Reshaping a minibinder for an ImmA/IrrE metallo-endopeptidase

The target, an ImmA/IrrE family metallo-endopeptidase from Bacillales: MGWIKEKVEGLYKKYNTRNPFTIAKKMNIQVFFWDLPTEIRGFYQYEKRNRFIFINNNLSYEDQLTVCAHELGHAILHTQINTSYMRTNTFLSVNKIEREANRFAAELLIPDSSFEESNNIYEIASLHQVPVELVKLKCEKLF

The starting 79-residue binder: PLTLIILIVILKVMERIARLLLRRDRRRNRRNRFRIIVRFKEDDDGPSFTFYLIERDGDGGERRVGSAKVRFDLANLDQ

Predicted starting complex, target first:
Amino acid sequence: MGWIKEKVEGLYKKYNTRNPFTIAKKMNIQVFFWDLPTEIRGFYQYEKRNRFIFINNNLSYEDQLTVCAHELGHAILHTQINTSYMRTNTFLSVNKIEREANRFAAELLIPDSSFEESNNIYEIASLHQVPVELVKLKCEKLF
Amino acid sequence: PLTLIILIVILKVMERIARLLLRRDRRRNRRNRFRIIVRFKEDDDGPSFTFYLIERDGDGGERRVGSAKVRFDLANLDQ
């Protein structure tokens, strides 16, 4: 749990951004937008020392941002494990690898300082352009 | 080369998509459920390859369930 936050804060210190698209570019991680079936939000693929993120082109920008952060989590935390991000995944029903990627996305997109000015999870979600469910995941860690 | 690696990855990801869709459909066990079609196109934006994932339905028809487009800058495809 805390180790994922440390990884994220290290990236922020190194690249001075929380934008997962920008971080992927700086780390030479290839990002593609494909027309994927509705059931699939994205993929992470490792091949011959190259890291690839695939994002469903049919998602809203908000969801694409979240998927990119999630897949970036795999690129950093689970580099050689090929993964799929399904639309039906929930926090309670996903395996450890997926939960860690979800935690990475929450830590990256929602800084702790967001909670200093607001207790309204909908305001926080709107501010960071993320789903409310991701804000809820971040809040679980605070307690 | 990176171009070849990208093509390999596209095919692997298409296979993973097919496997995921088959796993969800518990009653489908047909060997030829999915096909990959590759088309080359050259337009004002340059050359591109489009990969289509095609699903055969129970009525003998086919439908596109996904696609990936890869645009190569031929000036940078020097091996």

The target's site consists of strands bearing Phe32, Trp34, Phe43, Phe52 and Phe54, bordered by loops and by acidic Asp35, Glu39 and Glu47. The binder lays its first helix across this surface, with its third strand alongside. Every structure and outcome here comes from prediction, and no binding has been measured. Each design is compared with the working design, the best so far, and all swaps are in the binder.

1. Q: What happens with Val9 to Ala and Ile17 to Thr in the helix, plus Asp73 to Pro in a loop? A: The predicted effect is large and positive, making this the working design. Ala9 keeps only target Phe52, where valine also reached Gln45, Glu47 and Phe54. Thr17 holds Pro37 and Ile40 but drops Phe43, and position 73 makes no lasting contact either way. Binder Ser67 gains a hydrogen bond to target Asp35. Smaller side chains may seat the helix better, though no swap is tested alone.

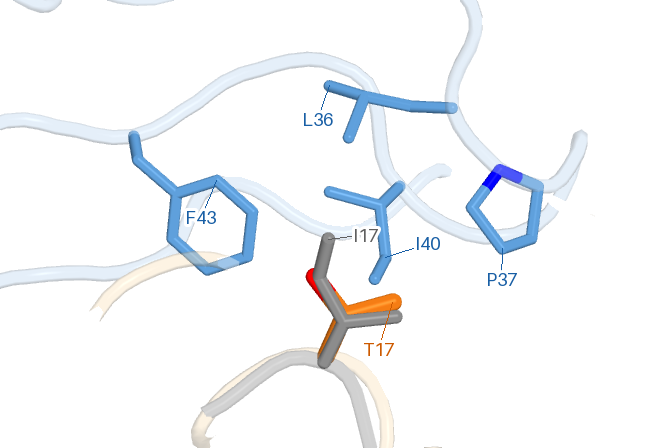
Ile17 to Thr near target Pro37, Ile40 and Phe43, with the old side chain gray, the new one orange and target residues blue. Each close-up shows one of several predicted models, with close polar atoms joined by dashes; only those that persist from model to model count as bonds in the text.

2. Q: How about Arg24 to Ile in the helix and Ala68 to Pro in the third strand? A: The predicted effect is negative. Ile24 touches target Glu39 and Met86 but cannot form arginine's salt bridge with Glu39. Pro68 adds Asp35 to its Trp34 contact, while neighboring binder Ser67 loses one hydrogen bond to Asp35. The lost polar pairings may outweigh the added packing.

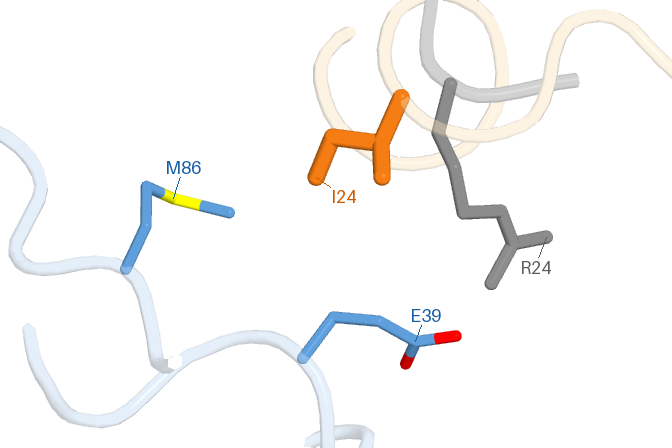
Arg24 to Ile beside target Glu39 and Met86.

3. Q: What do Ile10 to Val, Leu20 to Phe and Leu21 to Ile do in the helix? A: Together they have a negative predicted effect. Val10 adds target Phe54 to Trp34, and Ile21 keeps leucine's contact with Pro37. Phe20 retains Ile40 and Met86 but trades Phe43 for Glu39, perhaps a poorer partner for a nonpolar ring. Binder Thr17 also loses target Ile40.

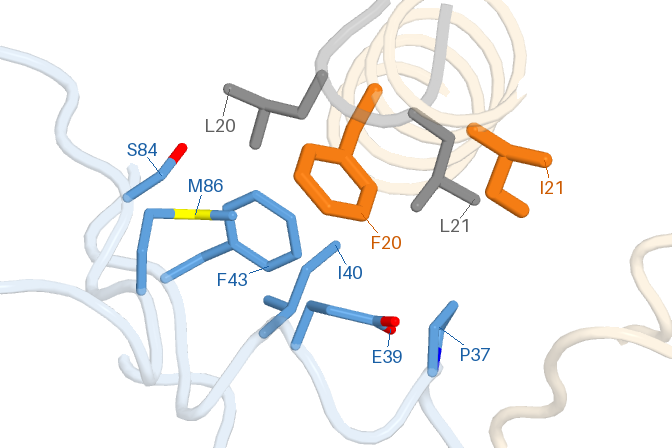
Leu20 to Phe and Leu21 to Ile near target Pro37, Glu39, Ile40, Phe43 and Met86.

4. Q: What follows from the helix swaps Thr17 to Tyr and Leu21 to His? A: The prediction is negative. Tyr17 exchanges target Pro37 for Phe43, and His21 leaves Pro37 for Met86. Binder Leu20 also slips off target Ile40 and Phe43. The two rings may disturb the fit against the loop carrying Pro37.

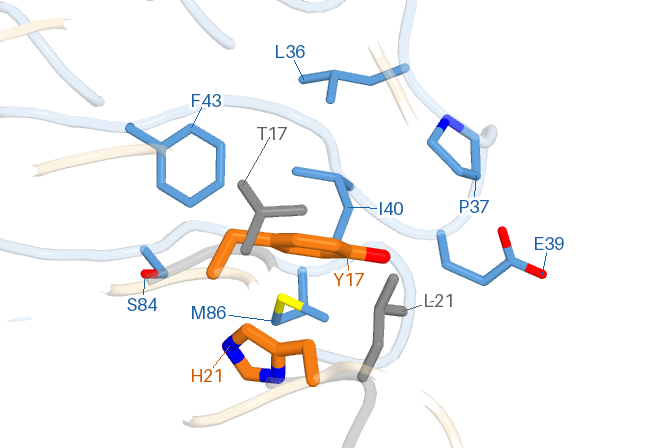
Thr17 to Tyr and Leu21 to His near target Pro37, Ile40, Phe43 and Met86.

5. Q: What about Ile5 to Tyr and Val13 to Leu in the helix, with Ala68 to Ile in the third strand? A: This set has a negative predicted effect. Ile5 rests against target Glu47, Lys48, Asn50 and Phe52, whereas tyrosine keeps only Lys48. Leu13 picks up Trp34 and a backbone hydrogen bond to Gln45, and Ile68 extends to Phe32 and Phe54. Binder Arg16, however, loses its bond to target Ser84. Extra bulk may improve local packing at the expense of the wider fit.

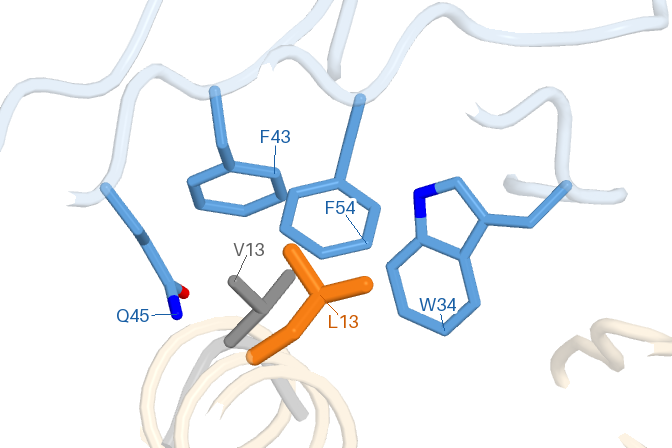
Val13 to Leu among target Trp34, Phe43, Gln45 and Phe54.

6. Q: How do Ile10 to Ser and Met14 to Leu in the helix fare with Gly66 to Val in the third strand? A: The predicted effect is positive, and this becomes the working design. Ser10 still touches target Trp34, and Leu14 meets it where methionine had no persistent partner. Gly66 only grazed Asp35, but valine lies against Trp34 and Leu36. Binder Val13 and Phe51 reach Trp34 too, suggesting that the swaps jointly build a nonpolar cradle for its ring.

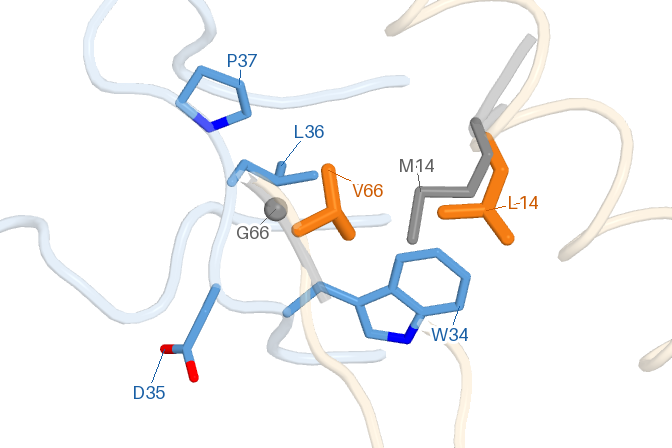
Gly66 to Val and Met14 to Leu near target Trp34, Asp35, Leu36 and Pro37.

7. Q: What comes of Leu7 to Val in the helix and binder Phe34 to Tyr in the first strand? A: The predicted effect is positive, so both enter the working design. Neither position holds a contact with the target before or after, leaving the gain unexplained by the interface. An effect on the binder's own fold is possible.

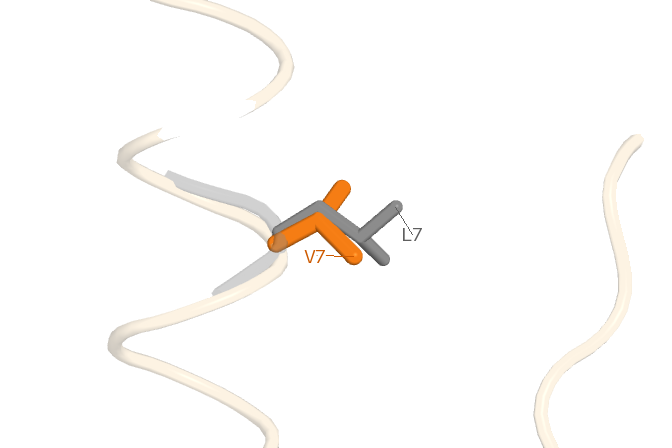
Leu7 to Val, with no target residue near enough to draw.

8. Q: And Thr17 to Met in the helix, with Ser67 to Tyr in the third strand? A: The predicted effect is strongly negative. Tyr67 loses both of serine's hydrogen bonds to target Asp35, including the one between backbones. Met17 adds Phe43, but binder Leu20 comes off target Ile40 and Phe43, and binder Leu21 off Pro37. Either the loosened strand or the disturbed helix packing could be responsible.

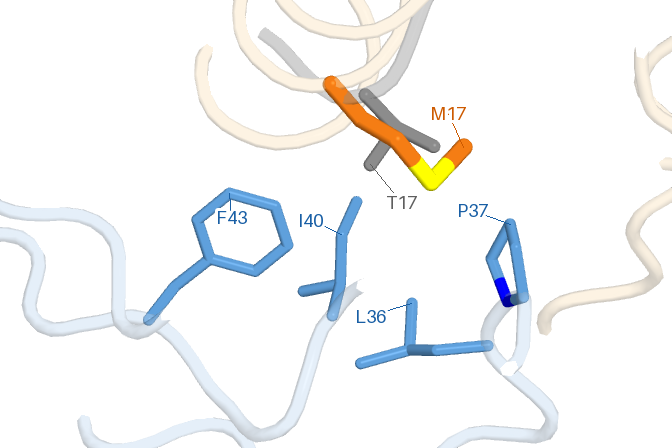
Thr17 to Met near target Leu36, Pro37, Ile40 and Phe43.

9. Q: What is the result of Val13 to Ile, Leu14 to Lys and Thr17 to Ile, all mid-helix? A: The predicted effect is large and negative. The original residues cover target Trp34, Phe43, Phe54, Pro37 and Ile40, but the variant cannot be placed reliably, so its contacts are unknown. Crowding, or a charge in the nonpolar cradle, might contribute.

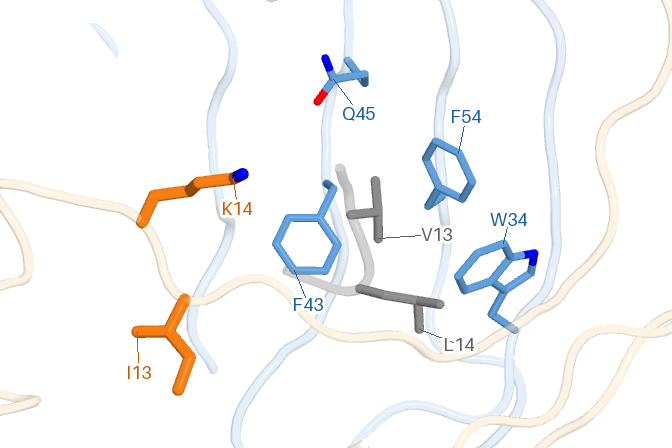
Leu14 to Lys and Val13 to Ile, overlaid on the earlier pose near target Trp34, Phe43, Gln45 and Phe54.

10. Q: What if the helix takes Val13 to Thr and Leu14 to His? A: The prediction turns sharply negative. The binder adopts a different pose, in which neither residue keeps a stable target contact. Val13 had touched target Trp34, Phe43 and Phe54, and Leu14 had touched Trp34. Threonine is about valine's size, which suggests that polarity matters on this aromatic patch, although histidine may share the blame.

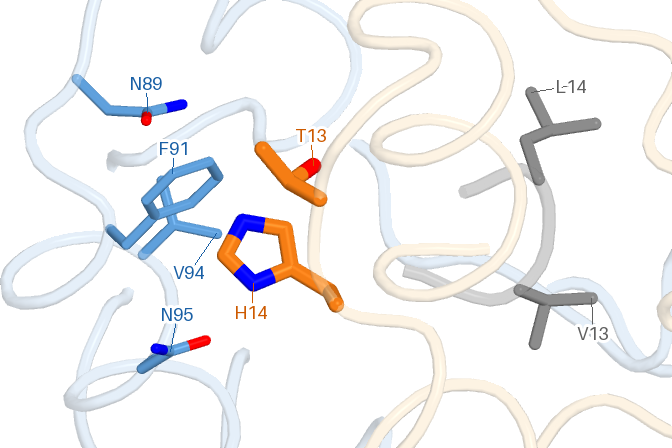
Val13 to Thr and Leu14 to His, with the old binder overlaid on the new pose near target Asn89, Phe91, Val94 and Asn95.

11. Q: How does Leu14 to Tyr in the helix combine with Phe51 to Tyr in the second strand? A: The pair has a large negative predicted effect. Tyr14 still touches target Trp34, but Tyr51 loses phenylalanine's contact with it, and binder Val66 lets go as well. The added bulk and hydroxyl groups may pry the cradle open.

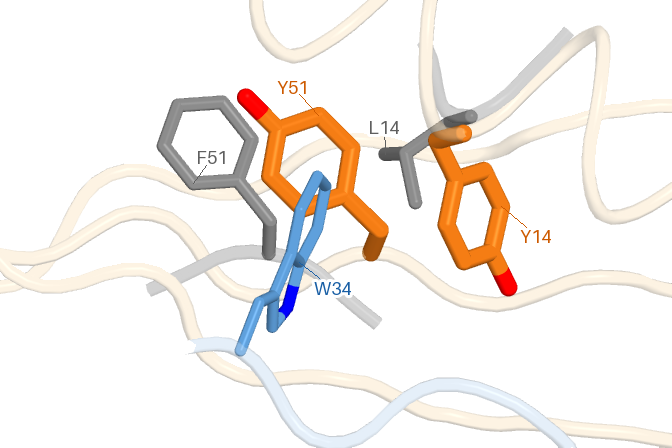
Leu14 to Tyr and Phe51 to Tyr beside target Trp34.

12. Q: What about Leu2 to Gln and Leu14 to Phe in the helix, again with Phe51 to Tyr? A: Here the predicted effect is negative. Gln2, like leucine, only brushes target Gln30 and Asn50. Phe14 stays on Trp34, while binder Tyr51 and Val66 again miss it. The setback is smaller than in design 11, possibly because position 14 lacks the hydroxyl, though position 2 also differs.

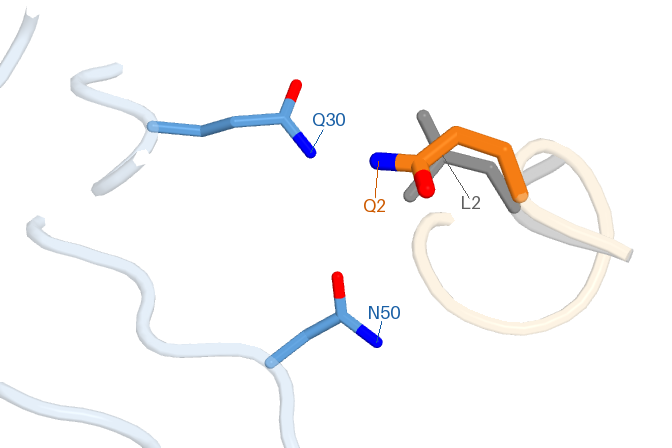
Leu2 to Gln near target Gln30 and Asn50.

13. Q: What happens with Ala9 to Val and Leu21 to Asp in the helix, plus Ala68 to Leu in the third strand? A: The predicted effect is heavily negative. No dependable pose emerges to compare with the old contacts at target Phe52, Pro37 and Trp34, respectively. Valine at position 9 docks in the starting binder, so a charge beside Pro37 or bulk beside Trp34 seems the likelier cause.

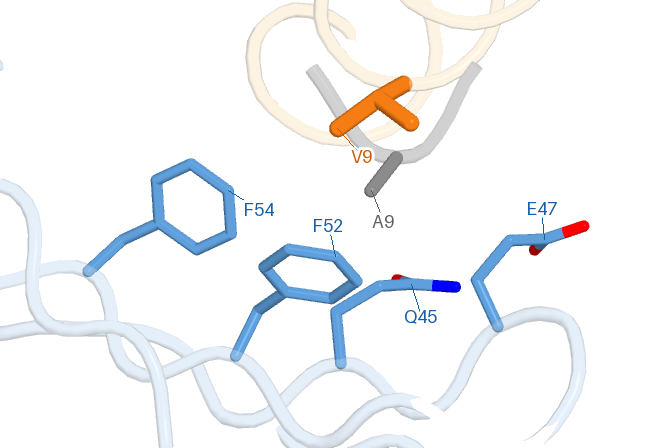
Ala9 to Val, overlaid on the earlier pose near target Gln45, Glu47, Phe52 and Phe54.

14. Q: How does the helix respond to Leu2 to Phe, Val13 to Leu and Leu20 to Met? A: The predicted effect is negative. Phe2 rests more fully on target Gln30 and Asn50, Leu13 keeps valine's aromatic partners, and Met20 adds Ser84 to leucine's contacts. Binder Val70 loses target Phe32, but the contacts offer no clear explanation.

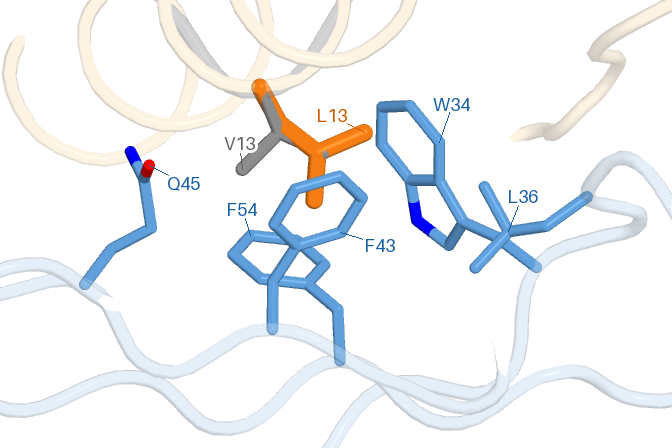
Val13 to Leu near target Trp34, Leu36, Phe43, Gln45 and Phe54.

15. Q: What do Ile5 to Arg and Arg16 to Thr in the helix do alongside Ser67 to Glu in the third strand? A: The predicted effect is roughly neutral, and the working design stays. Arg5 keeps isoleucine's partners and adds a salt bridge to target Glu47. Thr16 retains Phe43 but gives up arginine's hydrogen bonds to Tyr44, Gln45, Thr83 and Ser84. Glu67 loses its bonds to Asp35 and scarcely meets it. The new charge pair may offset these losses, or those bonds may matter less than they appear to.

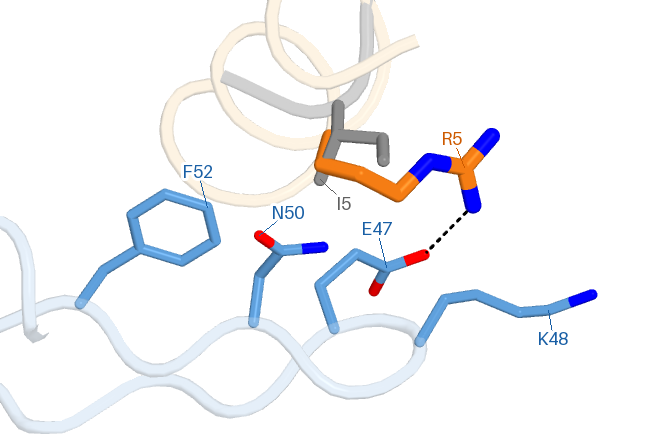
Ile5 to Arg among target Glu47, Lys48, Asn50 and Phe52.

16. Q: What follows from Ala9 to Asn and Leu20 to Ala in the helix, with Val66 to Tyr in the third strand? A: A large negative effect is predicted, and the binder's placement becomes uncertain. Asparagine brings polarity to the position facing target Phe52. Alanine is probably too short to span Ile40, Phe43 and Met86 as leucine does, and tyrosine may overfill valine's niche by Trp34, Leu36 and Pro37.

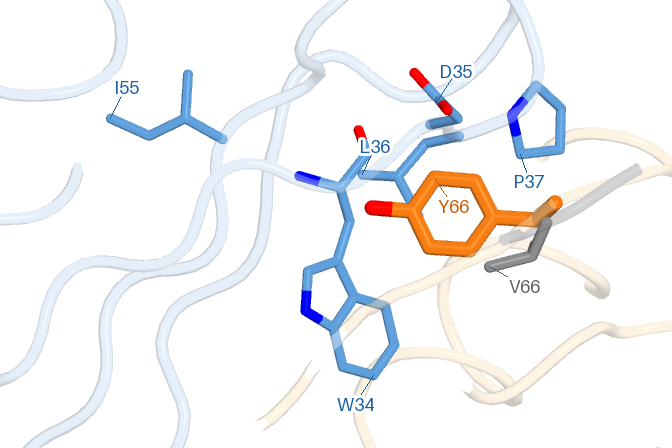
Val66 to Tyr, overlaid on the earlier pose near target Trp34, Asp35, Leu36 and Pro37.

17. Q: What about Val13 to Leu and Leu20 to Arg in the helix, with Ala68 to Leu in the third strand? A: The predicted effect is strongly negative, with no trustworthy pose. Leu13 docks in designs 5 and 14, which points toward the other swaps or the combination. Arginine puts charge where leucine met target Ile40, Phe43 and Met86, while Leu68 may crowd Trp34.

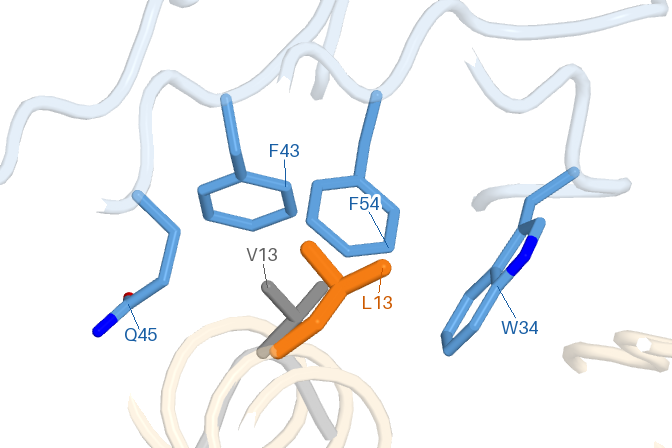
Val13 to Leu, overlaid on the earlier pose near target Trp34, Phe43, Gln45 and Phe54.

Design 7 is the best overall, carrying the swaps from designs 1, 6 and 7. It is predicted to be far better than the start, with a confidently modelled interface.

Its sequence: PLTLIIVIASLKVLERTARLLLRRDRRRNRRNRYRIIVRFKEDDDGPSFTFYLIERDGDGGERRVVSAKVRFPLANLDQ

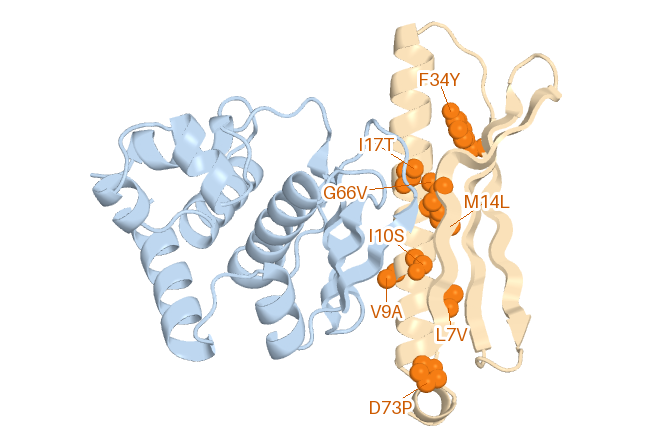
The final complex, with the target pale blue, the binder pale orange and side chains changed from the start as orange spheres.

The predictions favor a snug, mostly nonpolar cradle around target Trp34, made from binder Val13, Leu14, Phe51, Val66 and the small Ser10 and Ala68. Along the helix, they favor Ile5, Ile6 and a compact Ala9 against target Phe52, a modest Thr17 and nonpolar Leu21 by Pro37, and Leu20 across Ile40, Phe43 and Met86.

At the edges, the favored design pairs binder Lys12 with target Glu47, Arg24 with Glu39, and Ser67 with Asp35. Binder Arg16 hydrogen-bonds near target Gln45 and Ser84, although one design loses its bonds and Ser67's at little predicted net cost.

Because swaps come in groups, the cautions are inferences. The predictions argue against polar or charged residues at binder positions 13, 14, 20 and 21, rings at 14, 17 and 66, tyrosine at 51, and extra bulk at 13 and 68.